The target is a cyclophilin TM1367-like domain-containing protein from Bacillota, and the sequence shown may be just one domain of it.

Target sequence: MKKIQLQVNEHCLQAILYDTPAGQAIWDSLPISSKGNIWGEEIYFSIAADVNMENDTEIVEEGDLAYWPPGSAFCIFYGLTPVSAQGEIRPASAVEVVGKITDDFHRLKEVIGLPKVVVSRVD

Starting binder sequence: QYTLEDYREEHEMFRLRLRSVIEQYAKRLSSSGSASEKEVEAAAESISKLLKEFLERRKEFLEALESQ

Co-folded model of the target and the binder:
């Protein structure tokens, strides 16, 4: 398991990246600093990592970190997206889950606008 | 703070997200052979929210440029 920190404005959260090719590619590209885009209860932003998806899904869980190929984006899912239904959190289109938040993330729901996001390794 | 480069990036990411939402919705319609009124309304509401958010941020950005 690869330990990372997610900083979203003033909020700092512990998380992990899985030991998958996608998780490794993202890990190798850290640190990343970007402005995030909010879509419902999802923050996403493009990254430079060269990620080839092995396993994709159209359903995620709260706290999932994922890669979204259309925007080459790192995604942070912390609740329902606008297209979610019936107890399922649905991304805009298929993603690969690459990690998860291991901290309490409920305060991310207070974040608005274009937050500053920093993703970094924790040694 | 918010720069022209930030605007270009946000605009491109919004375009890609909107396209993906529309294509995913179209895929679901093709698979079912029809769509319920609920599904159509949910898709329309999702698209309307995305567009409204984009247009509001675009308006704010343009107003900020005029005041500089």
């Amino acid at each position: 398991m690869k330990k990372i920190q997610l900083q979203v404005n003033e909020h700092c959260l512990q998380a992990i990246l899985y030991d998958t090719p996608a998780g490794q590619a993202i890990w190798d590209s850290l640190p990343i600093s970007s402005k995030g885009n909010i879509w419902g209860e999802e923050i996403y932003f493009s990254i430079a990592a060269d990620v080839n998806m092995e396993n994709d899904t159209e359903i995620v869980e709260e706290g999932d970190l994922a890669y979204w190929p259309p925007g080459s984006a790192f995604c942070i899912f912390y609740g329902l997206t606008p297209v979610s239904a019936q107890g399922e959190i649905r991304p805009a289109s298929a993603v690969e889950v690459v990690g998860k938040i291991t901290d309490d993330f409920h305060r991310l729901k207070e974040v608005i606008g274009l937050p500053k996001v920093v993703v970094s390794r924790v040694d | 703070q918010y720069t022209l480069e930030d605007y270009r990036e946000e605009h491109e990411m919004f375009r890609l997200r909107l396209r993906s939402v529309i294509e995913q919705y179209a895929k679901r319609l093709s698979s079912s052979g029809s769509a319920s009124e609920k599904e159509v309304e949910a898709a329309a509401e999702s698209i309307s929210k995305l567009l409204k958010e984009f247009l509001e941020r675009r308006k704010e950005f343009l107003e900020a440029l005029e005041s500089q």

The target's site combines the aromatic strand residues W39, Y44 and W68 with charged K35 and E42, while its loops contribute E58, P82, V83, A92 and L114. The 68-residue minibinder has two helices and meets this surface mainly through the first. All structures and binding effects here are computed, not measured. Each round applies one or more swaps to the parent, the best binder so far.

Problem: What follows from swapping L to G at position 16, in the first helix?

Solution: The swap is predicted to impair binding severely, and the binder can no longer be placed reliably. Its L16 only grazes target W68, P70 and G71, so glycine's tendency to destabilize helices may matter more than lost contact.

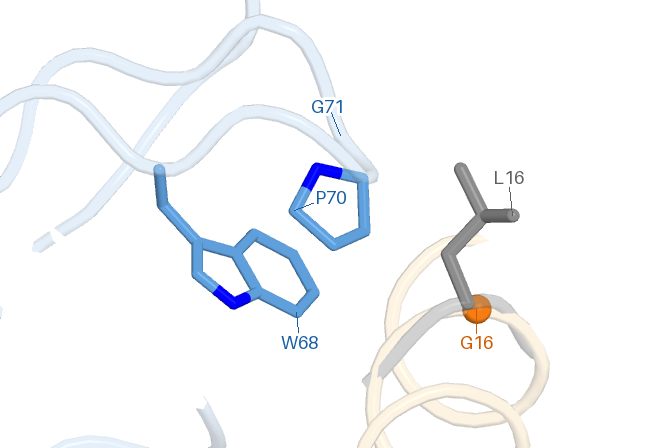
L to G at position 16, with the old side chain in gray, the new residue in orange, and target W68, P70 and G71 in blue. The close-ups each come from a single predicted structure, whose polar contacts are dashed; only those that persist from model to model count as bonds in the text.

Problem: How does L to W at position 50, in the second helix, fare?

Solution: The prediction is about level, and the parent stays. Both side chains rest against target W39, so the larger ring seems to add little. Binder Q24 trades its hydrogen bond with target E58 for bonds to the target backbone.

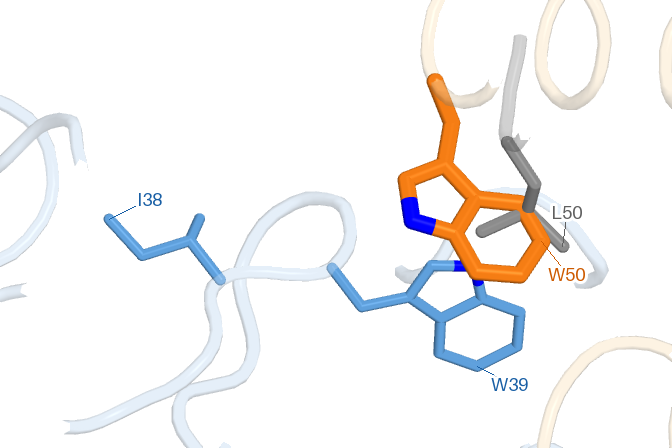
L to W at position 50, with target I38 and W39.

Problem: What about L to F at position 16 with R to A at position 17?

Solution: The pair comes out far behind in the prediction, with no dependable placement. Alanine cannot reproduce binder R17's salt bridge to target E42 or its reach across W39, Y44, W68 and A92. That is a plausible cause, though neither swap is isolated.

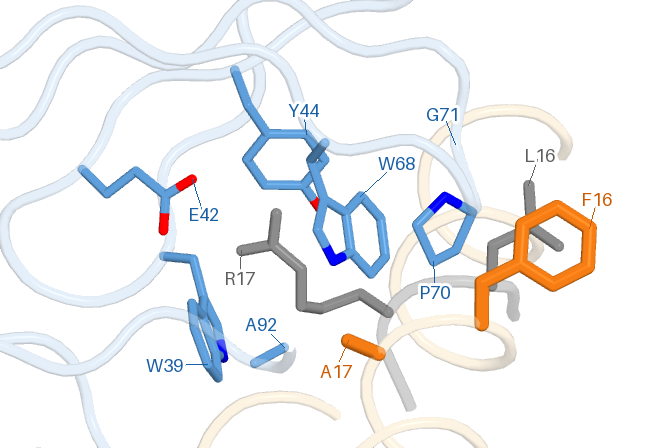
L to F at position 16 and R to A at position 17, with target W39, E42, Y44 and W68.

Problem: What does K to Y at position 27, late in the first helix, do?

Solution: Predicted binding hardly changes, and the swap is set aside. The salt bridge to target E58 disappears, so it may be dispensable, or offset by new contacts such as binder F14 against target W39.

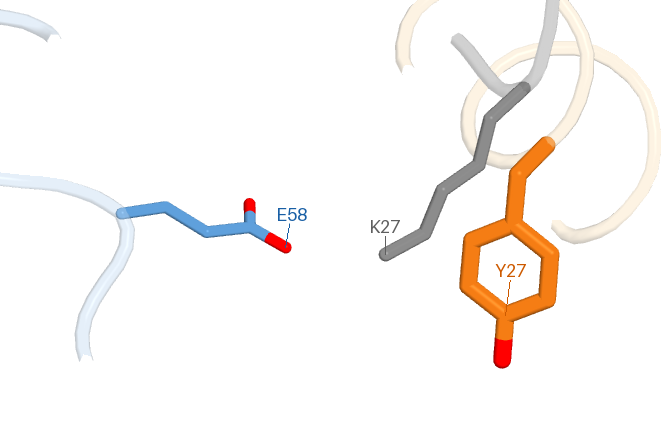
K to Y at position 27, with target E58.

Problem: What comes of R to K at position 17?

Solution: The modelled interface improves, and this design becomes the parent. Lysine keeps the salt bridge to target E42 and lies against W39, Y44 and W68, giving up A92. Binder M13, F14 and L16 gain contact with target N37, W39 and W68, respectively, suggesting that the smaller cation lets its neighbors settle closer.

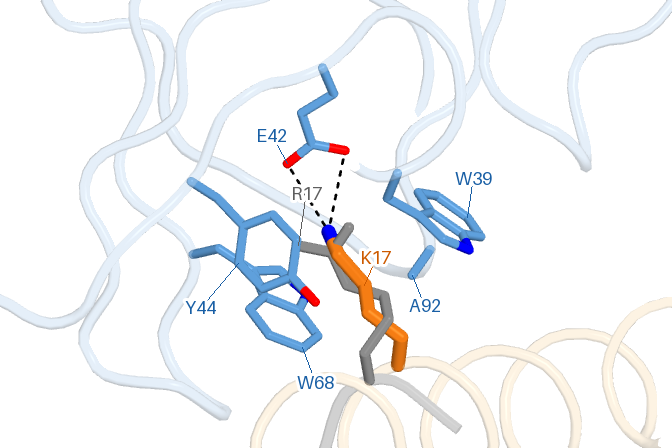
R to K at position 17, with target W39, E42, Y44, W68 and A92.

Problem: How does E to D at position 9, early in the first helix, compare?

Solution: It is computed to be roughly neutral and is not kept. Binder E9 only brushes target S46 in this parent, so the shorter acid probably has little to lose.

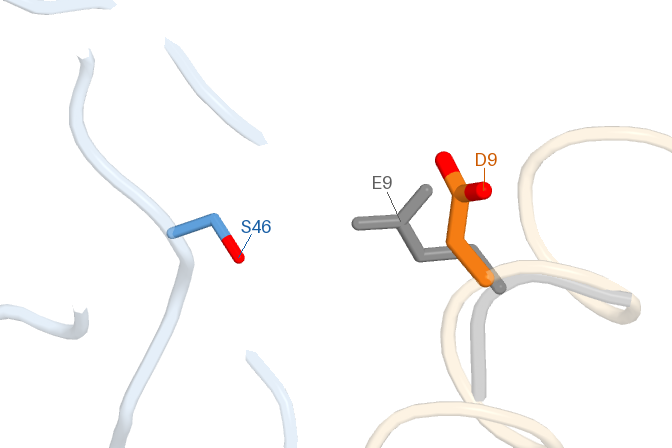
E to D at position 9, with target S46.

Problem: What happens with S to V at position 20 and V to L at position 21?

Solution: Together they are computed to be unfavorable. Binder V20 touches more of the target, adding W68, P70 and S93, but position 21 loses target V83, and binder F14 leaves target W39. The extra bulk may keep the first helix from seating as well.

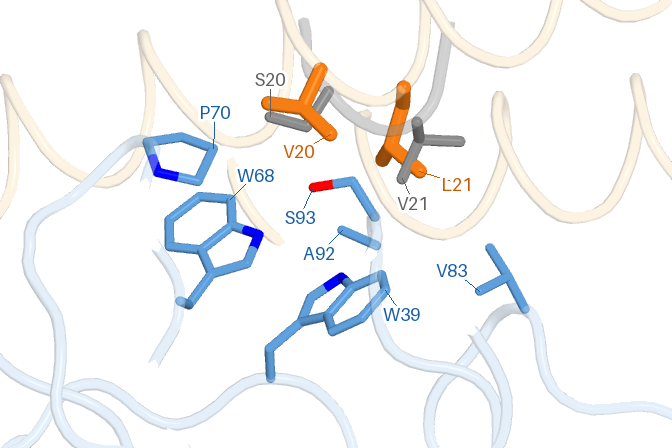
S to V at position 20 and V to L at position 21, with target W39, W68, V83 and A92.

Problem: What is the effect of D to Y at position 6, near the start of the first helix?

Solution: The modelled interface deteriorates. Tyrosine still lies against target K35 and L114 but cannot form aspartate's salt bridge with K35, which suggests that the negative charge matters.

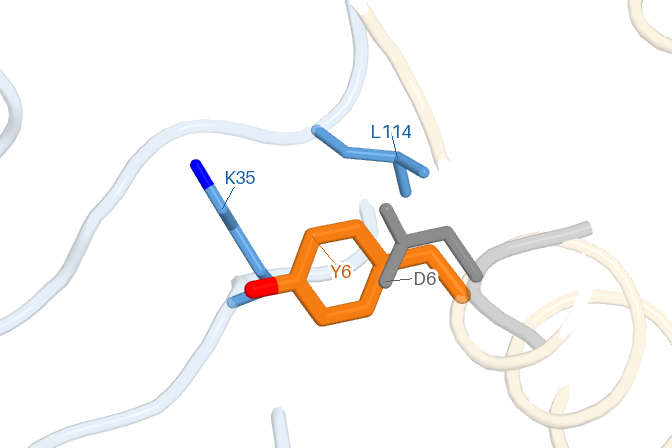
D to Y at position 6, with target K35 and L114.

Problem: How do S to D at position 20 and Q to I at position 24 fare together?

Solution: They are predicted to impair binding greatly. Binder D20 gains a hydrogen bond to target S93, while I24 meets target V83 and A92 in place of glutamine's bond to E58. Burying an acid may be costly, and binder D6 also loses its salt bridge, but neither swap can be singled out.

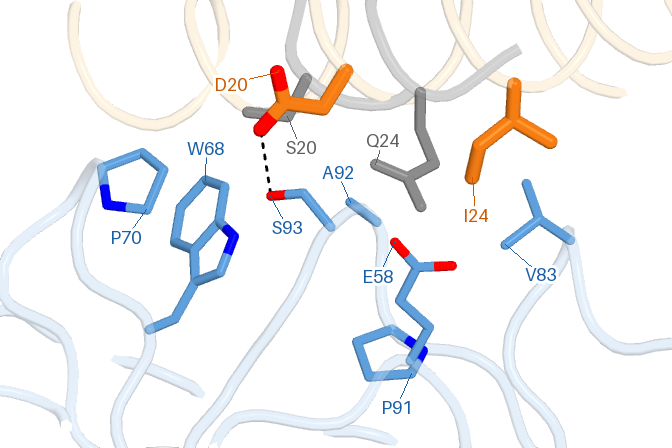
S to D at position 20 and Q to I at position 24, with target E58, V83, A92 and S93.

Problem: What about Y to V at position 25 with K to Y at position 27?

Solution: This design comes out behind in the prediction. Faint contacts with target V83 and E58 vanish, which explains little. The swap at 27 is neutral alone on the earlier parent, so suspicion falls tentatively on valine, a poor helix former.

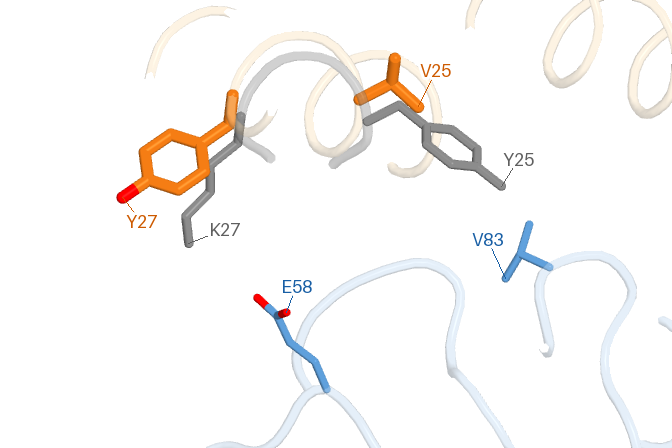
Y to V at position 25 and K to Y at position 27, with target E58 and V83.

Problem: What follows from K to L at position 17 with S to D at position 20?

Solution: The modelled interface deteriorates sharply. Leucine keeps target W39 but loses Y44, W68 and the E42 salt bridge, while binder D20 again bonds to target S93. Both swaps make the binder more negative at a site containing acidic residues, so both may contribute.

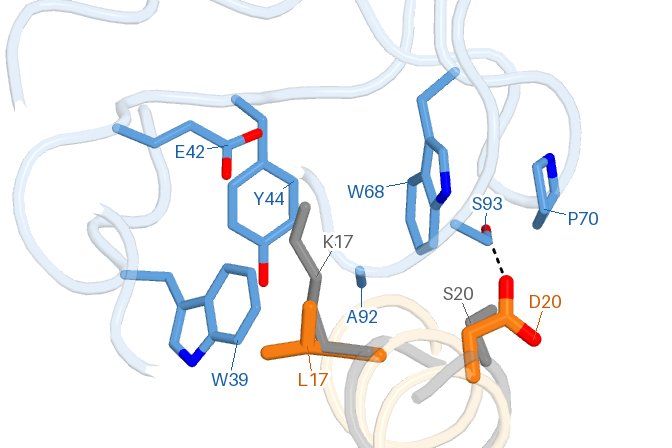
K to L at position 17 and S to D at position 20, with target W39, E42, Y44, W68 and S93.

Problem: What do D to R at position 6 and E to D at position 9 do?

Solution: The pair is computed to be unfavorable. Arginine sets a positive charge beside target K35, losing the salt bridge and the contact with L114. Since the swap at 9 is neutral alone on this parent, position 6 is the likely cause.

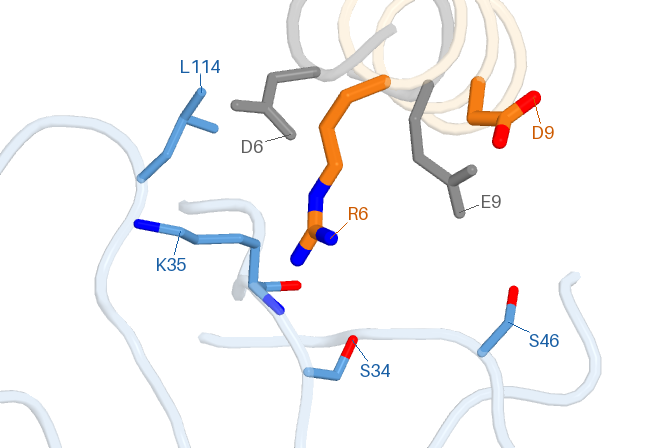
D to R at position 6 and E to D at position 9, with target K35, S46 and L114.

Problem: How do S to K at position 46 and R to Y at position 57, both in the second helix, compare?

Solution: They come out ahead in the prediction, and both enter the parent. Where serine barely reaches the target, binder K46 donates a hydrogen bond to the backbone of target P82. Binder Y57 makes no lasting contact, and L50 eases off target W39. The new bond may explain the gain, but the swaps are not tested separately.

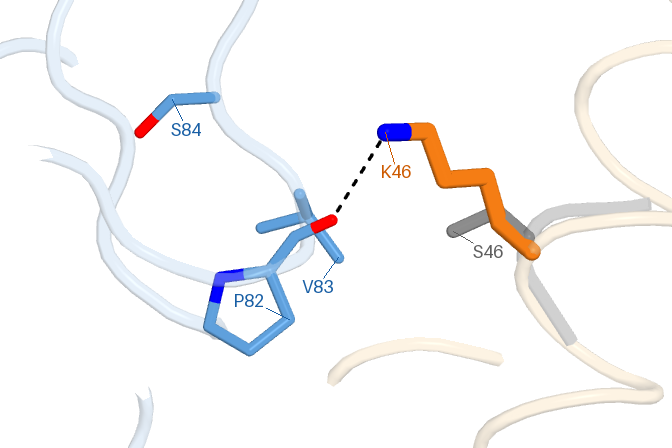
S to K at position 46, with target P82, V83 and S84.

Problem: What comes of K to I at position 17?

Solution: It is computed to be strongly unfavorable. Isoleucine keeps contact with target W39, Y44 and W68 and adds A92, but cannot pair with E42. Hydrophobic contact apparently does not replace that salt bridge.

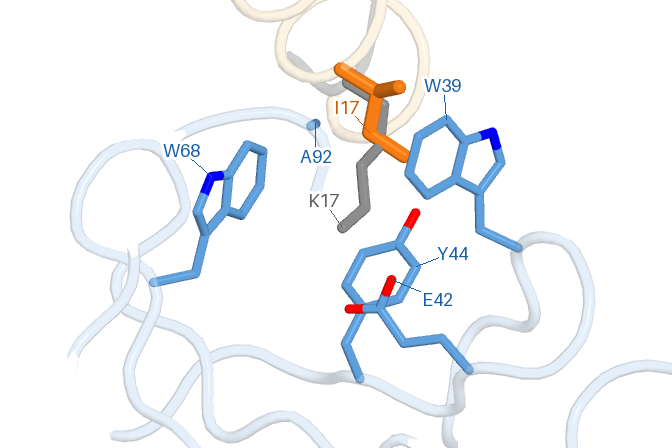
K to I at position 17, with target W39, E42, Y44, W68 and A92.

Problem: What happens with E to D at position 9 and V to A at position 21?

Solution: The design falls far behind in the prediction. Alanine loses valine's hold on target W39, V83 and A92, and the binder shifts on the site. With the swap at 9 neutral in an earlier round, the unfilled hydrophobic patch is the likelier cause.

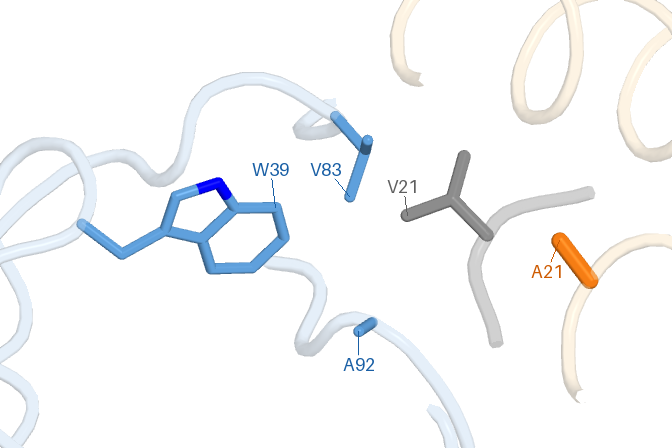
V to A at position 21, with target W39, V83 and A92.

Problem: What about M to S at position 13 with L to V at position 50?

Solution: These swaps are predicted to impair binding heavily. Binder S13 bonds to target N37 and still touches Y44, and binder V50 meets target W39, but binder K46 loses its backbone bond. Losing methionine's long nonpolar chain may matter, though either swap could be responsible.

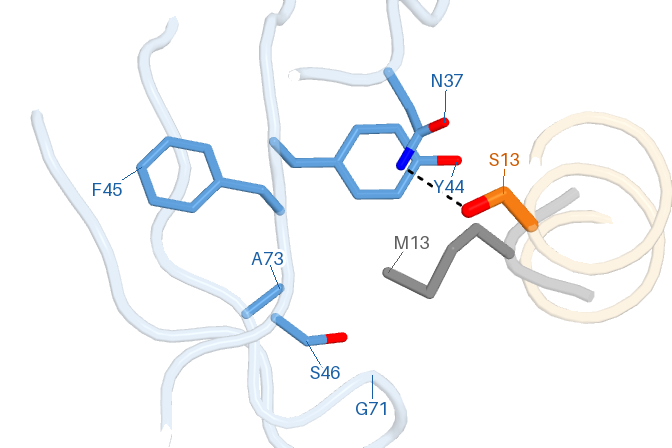
M to S at position 13, with target N37 and Y44.

Problem: How does R to L at position 15 fare with K to I at position 17?

Solution: The modelled interface deteriorates, and the parent stays. Position 15 has no stable target contact either way, while isoleucine again meets the aromatic residues without pairing with target E42. The contacts do not explain why the setback is smaller than with isoleucine alone.

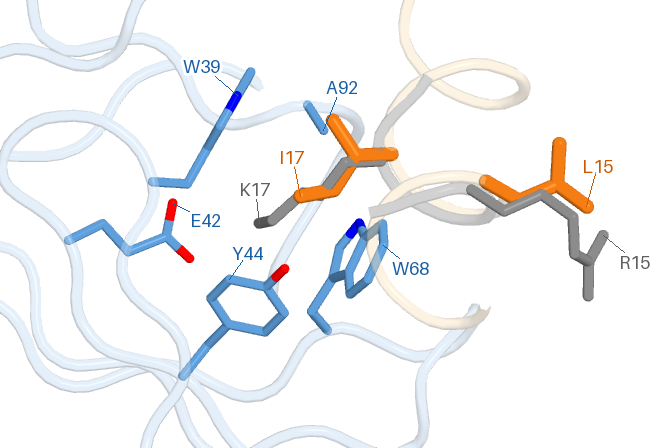
R to L at position 15 and K to I at position 17, with target W39, E42, Y44 and W68.

The best design overall carries R to K at position 17, S to K at position 46 and R to Y at position 57. It comes out far ahead of the start in the prediction, with a confidently modelled interface.

Final binder sequence: QYTLEDYREEHEMFRLKLRSVIEQYAKRLSSSGSASEKEVEAAAEKISKLLKEFLEYRKEFLEALESQ

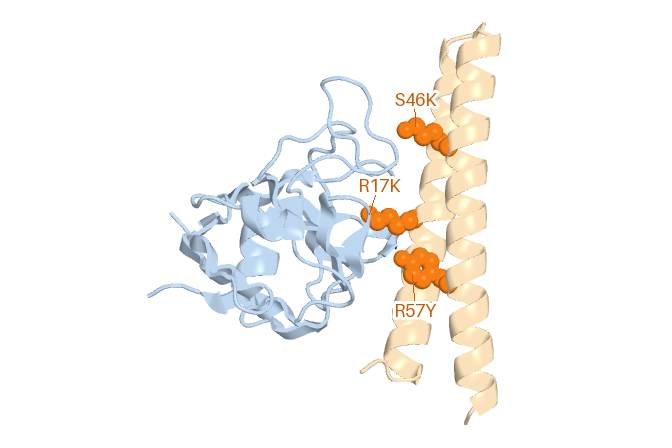
The final complex, with the target in pale blue, the binder in pale orange, and side chains that differ from the start as orange spheres.

Against this target, the predictions favor a positive charge at binder position 17, with lysine ahead of arginine, crossing target W39, Y44 and W68 to pair with E42. They also favor aspartate at position 6, opposite target K35.

Paired swaps give less certain support to methionine at 13 against target Y44, a small neutral serine at 20, valine at 21 against target W39, V83 and A92, and lysine at 46 reaching the target backbone, accompanied by tyrosine at 57. Positions 9, 27 and 50 each tolerate the single swap tried. The predictions argue against glycine at 16, an uncharged residue at 17 and loss of the acid at 6, and more tentatively against an acid at 20 or a change of size at 21.